The target is a DUF433 domain-containing protein from the Terrabacteria group.

Target sequence: MTLTVVAETAPLRENDGVMLVGNTRVPLDTVITVFNQGMTAEEIVCRYPSLNLADVYGTISFYLNHQEEVEIYLEKRRRQSQEIRVMNQTRFDSKVLRDRLLARKTDY

Starting binder: PSLREIAFKYMEKVKKETNPKKYLNLVEDMVDFILDVFGDQYDEKFERKIGQMIEALDDFGLGDIEEKELEAAFERILNQ

Predicted complex (target, then binder):
């Protein structure tokens, strides 16, 4: 019996337009961000304990081999994340919360 | 119910929710419930606690933090 060499697929899955690492809720975005900040794969697993080390290395390998594609995806993700944060800032800013409270007190 | 009880009830709900629109509705429901119960206690410190919890829920929904970090953030906020 000899070692058989096969191509491995990236340990990524799509959920509602978001690429996730392995079977976790950890996005590709998160892993690549901290990797580019200088974290090792081992440090990434310490920071995000739901990840396994093989999936982190597989994710980094995919990124390094497909940087242009991944950077395009990440830019789209940054815009989507900013949109969500702006929407929540609008819904829950202090003036809106105070107005909702005042409406409750005068509604009798 | 206490503020802590409401906050952890909704934290458990968002852990199970993957749909972004339903996730945002859960956060809205939590805020409405808190305002219904604690509206008479509303001040700047209370408003800041609500804002901090919403920020932590945004971070979790976007995948920037995991469950243990969300729990730790809520504990810190509620113990202020």
């Amino acid at each position: 019996m000899t070692l058989t060499v096969v191509a491995e697929t990236a340990p990524l899955r799509e959920n509602d337009g978001v690429m996730l690492v392995g079977n976790t809720r950890v996005p590709l975005d998160t892993v690549i961000t901290v990797f580019n900040q200088g974290m090792t794969a081992e440090e990434i697993v310490c920071r995000y304990p739901s990840l396994n080390l093989a999936d982190v290395y597989g994710t980094i390998s995919f990124y390094l081999n497909h940087q242009e594609e991944v950077e395009i995806y990440l830019e789209k993700r940054r815009r989507q994340s900013q949109e969500i944060r702006v929407m929540n800032q609008t819904r829950f800013d202090s003036k809106v919360l105070r107005d909702r409270l005042l409406a409750r007190k005068t509604d009798y | 119910p206490s503020l802590r009880e409401i906050a952890f009830k909704y934290m458990e709900k968002v852990k199970k929710e993957t749909n972004p629109k339903k996730y945002l509705n859960l956060v809205e429901d939590m805020v409405d419930f808190i305002l219904d119960v604690f509206g008479d206690q509303y001040d700047e410190k209370f408003e800041r606690k609500i804002g901090q919890m919403i920020e932590a829920l945004d971070d979790f929904g976007l995948g920037d933090i995991e469950e243990k970090e969300l729990e730790a953030a809520f504990e810190r906020i509620l113990n202020q």

Every structure and binding outcome here comes from computation, and none has been measured in an experiment.

The first variant carries p.Glu28Asp + p.Glu66Pro, and it is predicted to bind far more strongly than the starting binder. In the binder's second helix, Asp28 keeps the salt bridge to the target's Arg100 but no longer rests against Phe92. In a binder loop, Glu66 lies against the target's Val26 and Tyr48 and hydrogen-bonds to Ser50, whereas Pro66 sits against Arg47 and Tyr48. Proline may help by stiffening the loop and offering a nonpolar ring to the tyrosine, though the mutations are not tested separately. This becomes the working design.

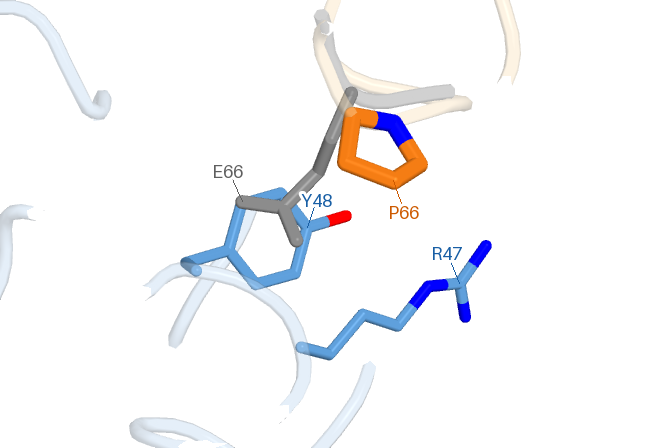
The binder's p.Glu66Pro beside target Arg47 and Tyr48, with the old binder laid onto the new pose, the old side chain gray, the new one orange and target residues blue. Dashes in these pictures mark polar contacts in a single prediction; the text counts only contacts that most of the models share.

If you make p.Asp28Glu + p.Phe38Leu in this binder, predicted binding goes up. The restored glutamate, one carbon longer than aspartate, bridges to the target's Arg91 as well as Arg100 and regains Phe92. Binder position 38, in the same helix, has no lasting target contact as either residue, so any effect there is probably indirect. Elsewhere, binder Asn19 and Pro20 settle against the target's Asn15. Both mutations join Pro66 in the working design.

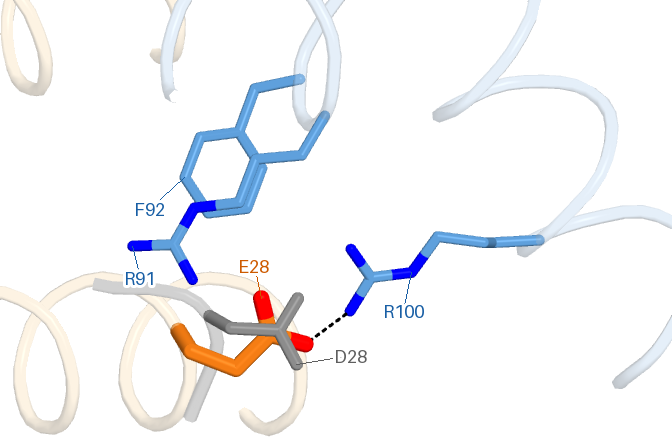
Position 28 with p.Asp28Glu, near target Arg91, Phe92 and Arg100.

Following p.Glu17Tyr + p.Pro66Ile, the binder is expected to hold the target much less tightly. The loop residue Glu17 only grazes the target's Arg25, while Pro66 rests on Arg47 and Tyr48. The variant has no reliable pose from which to read new contacts. Isoleucine is nonpolar but cannot restrain the backbone as proline does, which may matter. Neither mutation is kept.

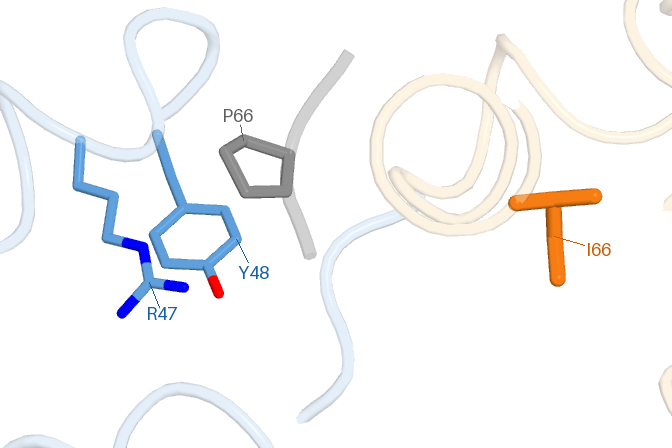
The p.Pro66Ile mutation by target Arg47 and Tyr48, with the variant laid onto the earlier design's pose.

The variant p.Lys21Arg + p.Pro66Asp is predicted to bind far more weakly than the working design. Binder Lys21, in a loop, hydrogen-bonds to the backbone of the target's Asp16, and arginine preserves its charge. Aspartate at 66 might seem a natural partner for the target's Arg47, but it gives up the proline ring. No dependable pose emerges, so the cause stays open and the working design stands.

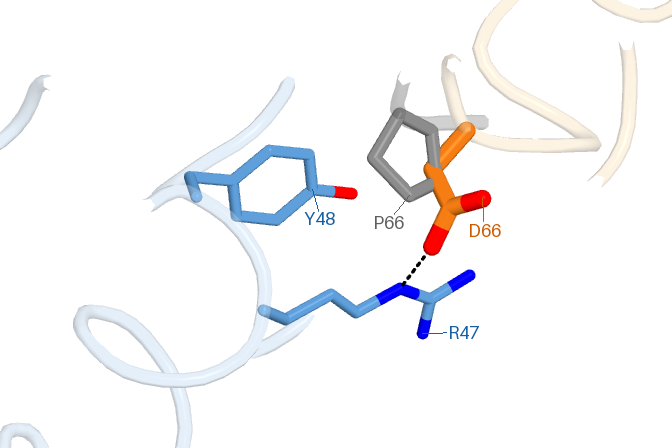
The p.Pro66Asp mutation next to target Arg47 and Tyr48.

If you make p.Leu35Val + p.Tyr42Phe, predicted binding goes down. Leu35, in the binder's second helix, lies against the target's Arg100 and Arg104. The shorter Val35 loses that packing and has only a backbone hydrogen bond to Arg104. In the following binder loop, Phe42 touches the target's Leu101 just as tyrosine does. Lost reach at 35 is a plausible cause, though the missing hydroxyl at 42 could contribute. The pair is set aside.

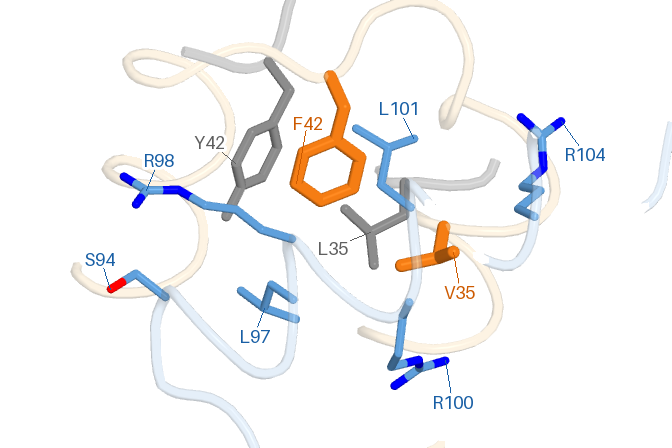
The p.Leu35Val + p.Tyr42Phe mutations beside target Ser94, Leu97, Arg98, Arg100, Leu101 and Arg104.

Following p.Gly39Val + p.Glu69Asp, the modelled grip on the target is much looser. Binder Gly39, in the second helix, hardly reaches the target, while Val39 presses against Leu101, Arg104 and Lys105. In the binder's fourth helix, however, Asp69 loses the salt bridge that glutamate makes with the target's Arg47. The shorter acid may fall short of its partner, or valine may crowd a tight spot. Both are dropped.

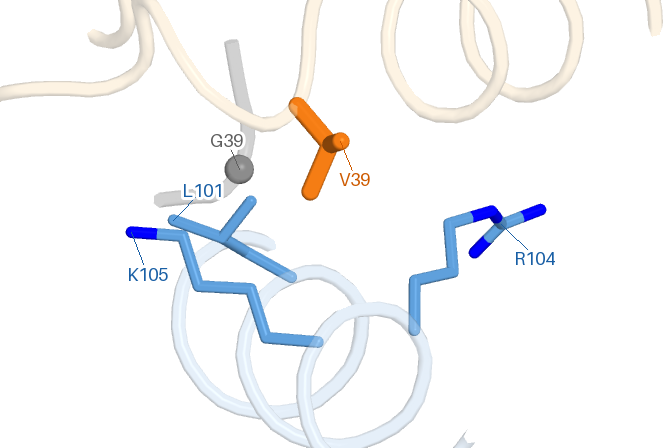
The p.Gly39Val mutation near target Leu101, Arg104 and Lys105.

With p.Glu47Lys + p.Leu62Tyr, the binder is predicted to bind far more weakly. Both positions lie in its third helix, where Glu47 hydrogen-bonds to the target's Ser94 and pairs with Arg98, and Leu62 nestles against Ser81, Ile84 and Arg85. The variant cannot be placed with confidence. Lysine would put a positive charge near an arginine, and tyrosine may be too large for the leucine's space. The working design is unchanged.

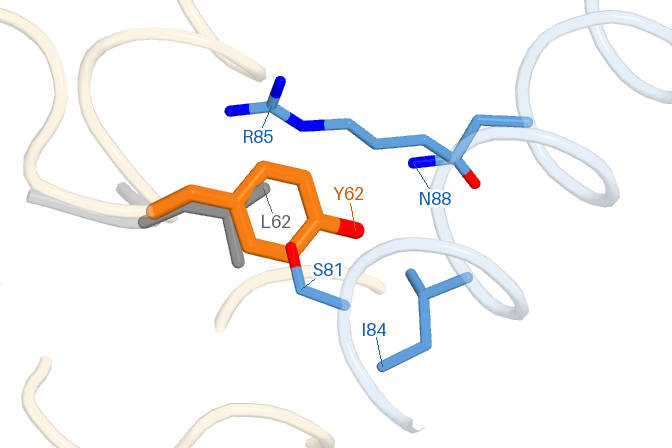
The p.Leu62Tyr mutation among target Ser81, Ile84, Arg85 and Asn88.

If you make p.Leu35Arg + p.Glu69His, computed binding falls sharply. Leu35's packing against the target's Arg100 and Arg104 is now left to another arginine, and histidine replaces the acid that pairs with the target's Arg47. With the pose uncertain, charge repulsion and a lost salt bridge are only reasonable guesses. Neither mutation goes forward.

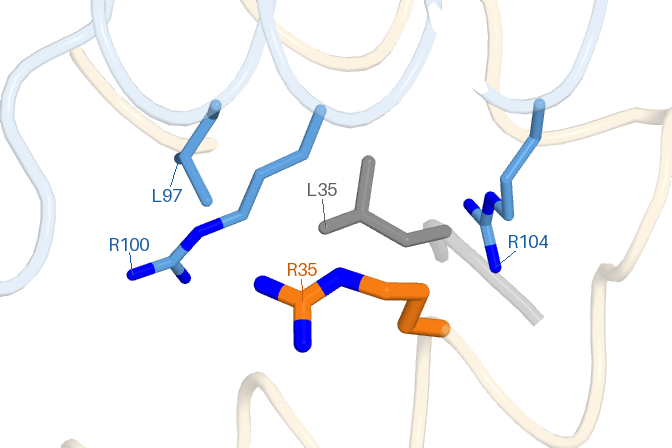
The p.Leu35Arg mutation facing target Leu97, Arg100 and Arg104.

Following p.Leu24Met + p.Phe60Val, the binder is expected to bind much less tightly. In its second helix, Met24 keeps leucine's contacts with the target's Ile84, Met87 and Arg91 and extends to Asn88. In its third, Val60 loses phenylalanine's contact with the target's Arg25. An aromatic ring can lie against arginine's flat charged group, so that loss may count, as may the slipping of binder Asn19 and Pro20 from the target's Asn15. The pair is discarded.

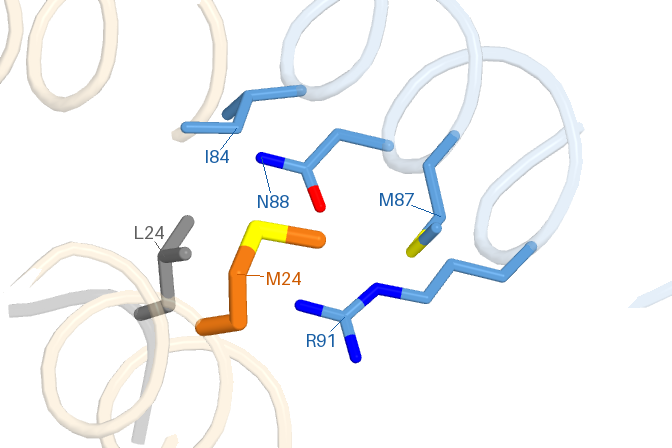
The p.Leu24Met mutation against target Ile84, Met87, Asn88 and Arg91.

The variant p.Glu28Tyr + p.Ile54Glu is predicted to bind far more weakly than the working design. Binder Tyr28 touches the target's Arg91, Phe92 and Arg100 but cannot form glutamate's salt bridges. In the binder's third helix, Ile54 packs against the target's Asn88 and Phe92, while Glu54 hydrogen-bonds to the asparagine and brings a charge up to the ring. The partners are the same, but the chemistry probably suits them less well. Neither is retained.

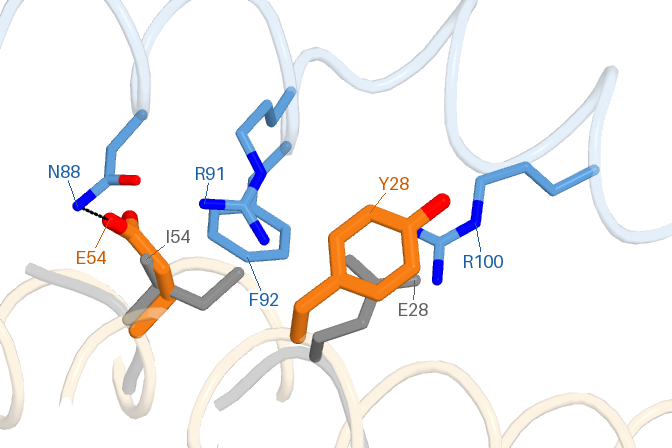
The p.Glu28Tyr + p.Ile54Glu mutations around target Asn88, Arg91, Phe92 and Arg100.

If you make p.Glu17Asp + p.Leu35Asp, predicted binding drops steeply. Binder Asp17 gains a backbone hydrogen bond to the target's Arg25, and Asp35 trades leucine's packing for a salt bridge to Arg100 and a backbone hydrogen bond to Arg104. Meanwhile, binder Glu28 loses its bridge to Arg100 and binder Asp32 its bridge to Arg104. The extra acid may simply compete with its neighbors for the target's arginines. The working design stays.

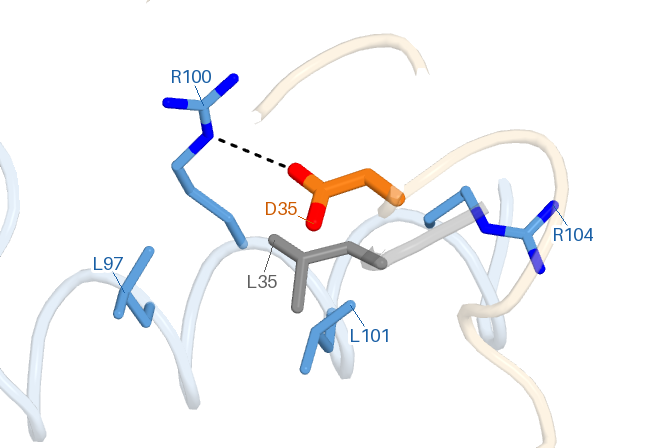
The p.Leu35Asp mutation near target Leu97, Arg100, Leu101 and Arg104.

Following p.Asp58Glu + p.Asp64Ser, the binder is modelled as holding on much less tightly. In its third helix, Glu58 keeps aspartate's hydrogen bond to the target's Asn88 but shifts its packing to Arg85, forming a salt bridge there. Ser64, in the next binder loop, gives up aspartate's own bridge to Arg85 and makes a backbone hydrogen bond to the target's Tyr48. Supplying the charge from another position apparently does not compensate, and both mutations are left behind.

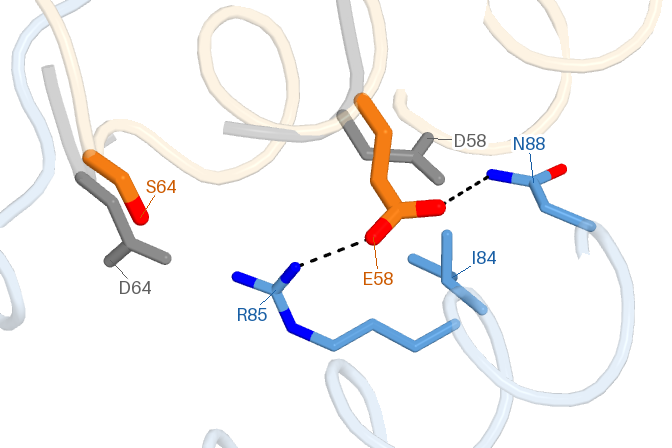
The p.Asp58Glu + p.Asp64Ser mutations with target Ile84, Arg85 and Asn88.

With p.Asn19Ser + p.Asp58Glu, the binder is predicted to bind far more weakly. Its loop residue 19 switches hydrogen-bond partner from the target's Asn15 to Asp16. Glu58 again bonds to the target's Asn88 and leans on Arg85, this time without a salt bridge. Both variants carrying Glu58 lose binder Leu24's backbone bond to the target's Arg91, hinting that the longer acid shifts the fit, although it is never tried alone. Neither is adopted.

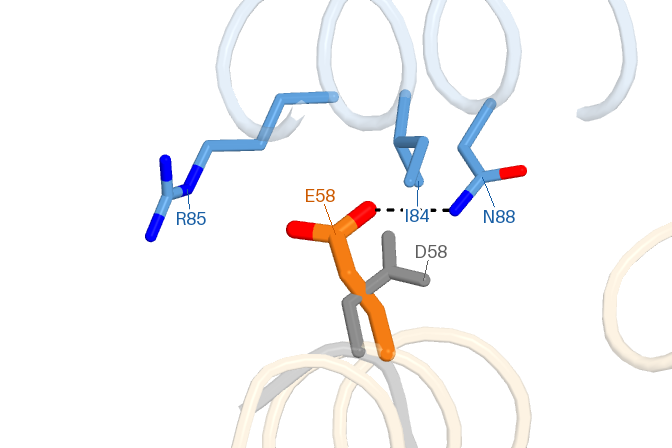
The p.Asp58Glu mutation beside target Ile84, Arg85 and Asn88.

If you make p.Leu24Lys + p.Leu35Phe, expected binding goes down a long way. These leucines cover the target's Ile84 and Met87 at one end of the binder's second helix and Arg100 and Arg104 toward the other. The variant yields no trustworthy pose. Lysine would bring a charge to a greasy patch, and phenylalanine may be too bulky or rigid for its slot. Both leucines stay.

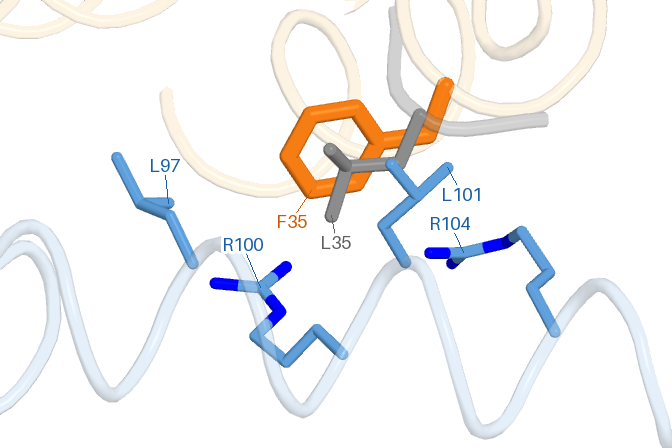
The p.Leu35Phe mutation by target Leu97, Arg100, Leu101 and Arg104.

Following p.Gly39Trp + p.Asp58Ala, the binder is predicted to bind much less tightly. Trp39 rests on the target's Lys105, which glycine only brushes. Ala58 loses the hydrogen bond to the target's Asn88 and is left just skimming that residue and Arg85. The missing bond, added bulk at 39, or both could be responsible. The working design carries on unchanged.

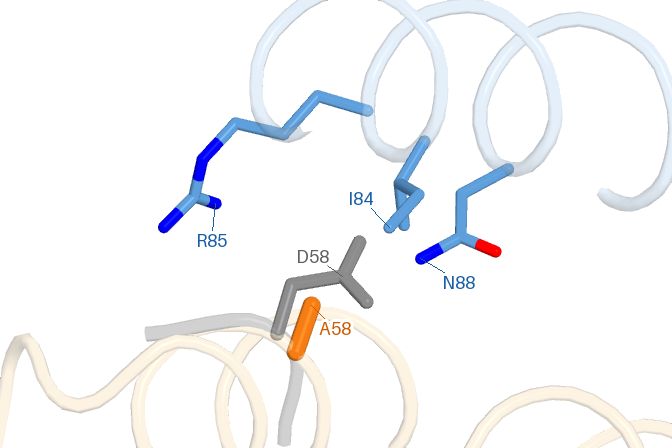
The p.Asp58Ala mutation near target Ile84, Arg85 and Asn88.

The variant p.Val31Asp + p.Tyr42Ile is predicted to bind far more weakly than the working design. In the binder's second helix, Asp31 still touches the target's Phe92 and adds a salt bridge to Arg100, while Ile42 maintains the contact with Leu101. These contacts alone do not explain the drop. One possibility is that shielding an acid from water beside the phenylalanine costs more than the bridge returns. The pair is not kept.

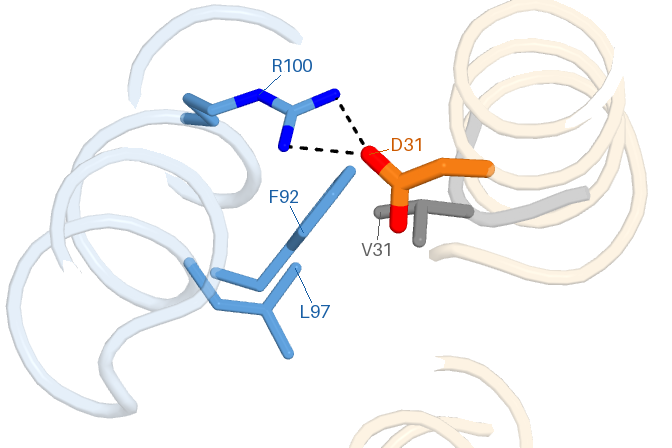
The p.Val31Asp mutation beside target Phe92, Leu97 and Arg100.

If you make p.Asp64Glu + p.Pro66Val, computed binding falls heavily. Both changes affect the binder loop in which Asp64 pairs with the target's Arg85 and Pro66 meets Arg47 and Tyr48. As with the other replacements of Pro66, no convincing pose is found. That fits a role for proline in shaping the loop, though each replacement comes with another mutation. Neither change is taken up.

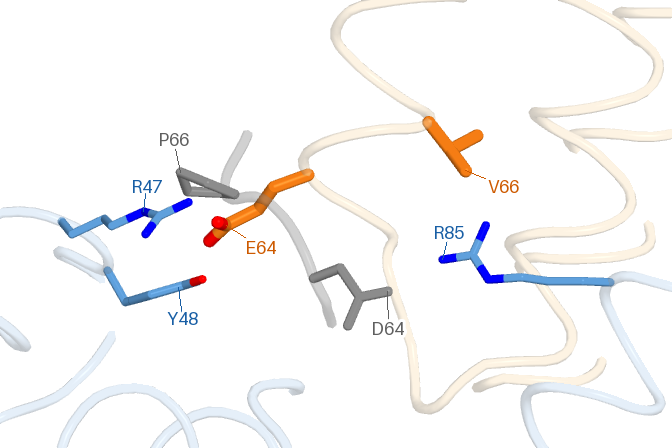
The p.Asp64Glu + p.Pro66Val mutations by target Arg47, Tyr48 and Arg85, with the variant laid onto the earlier design's pose.

The best design overall is therefore the second variant, which differs from the start by p.Phe38Leu + p.Glu66Pro. Its interface is modelled with confidence, and it is predicted to bind far more strongly than the starting binder.

Final binder: PSLREIAFKYMEKVKKETNPKKYLNLVEDMVDFILDVLGDQYDEKFERKIGQMIEALDDFGLGDIPEKELEAAFERILNQ

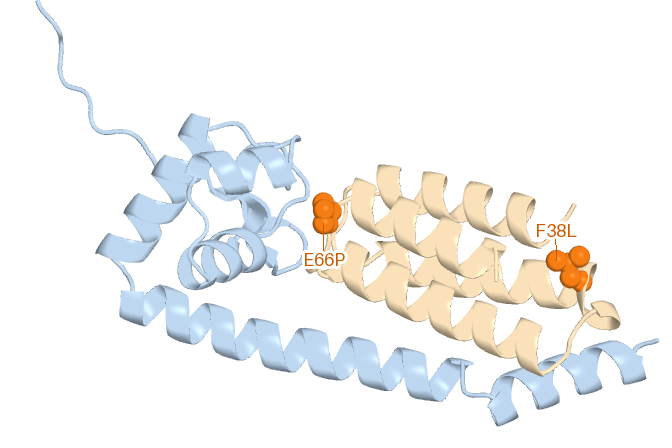
The whole final complex, with the target pale blue, the binder pale orange and side chains that differ from the start as orange spheres.

Because every mutation comes in a pair, the lessons for single positions are inferences. The predictions favor a binder that meets this arginine-rich surface with well-placed acids: Glu28 for the target's Arg91 and Arg100, Asp32 and Asp36 for Arg104, Glu47 for Arg98, Asp59 and Asp64 for Arg85, and Glu69 for Arg47. Length seems to matter along with charge, with glutamate preferred at binder positions 28 and 69, and aspartate at 58, facing the target's Asn88.

Between the charges, the predictions favor nonpolar side chains of modest size. Binder Val27, Val31 and Ile54 surround the target's Phe92, Leu24 and Leu62 meet the stretch around Ile84, and Leu35 lies against Arg100 and Arg104. Binder Phe60 and Tyr42 supply rings for the target's Arg25 and Leu101, and proline at 66 suits the loop against Arg47 and Tyr48. The models argue against positive charges facing the arginines, acids in place of nonpolar packing, extra bulk at binder positions 35, 39 and 62, and new contacts bought by giving up established ones.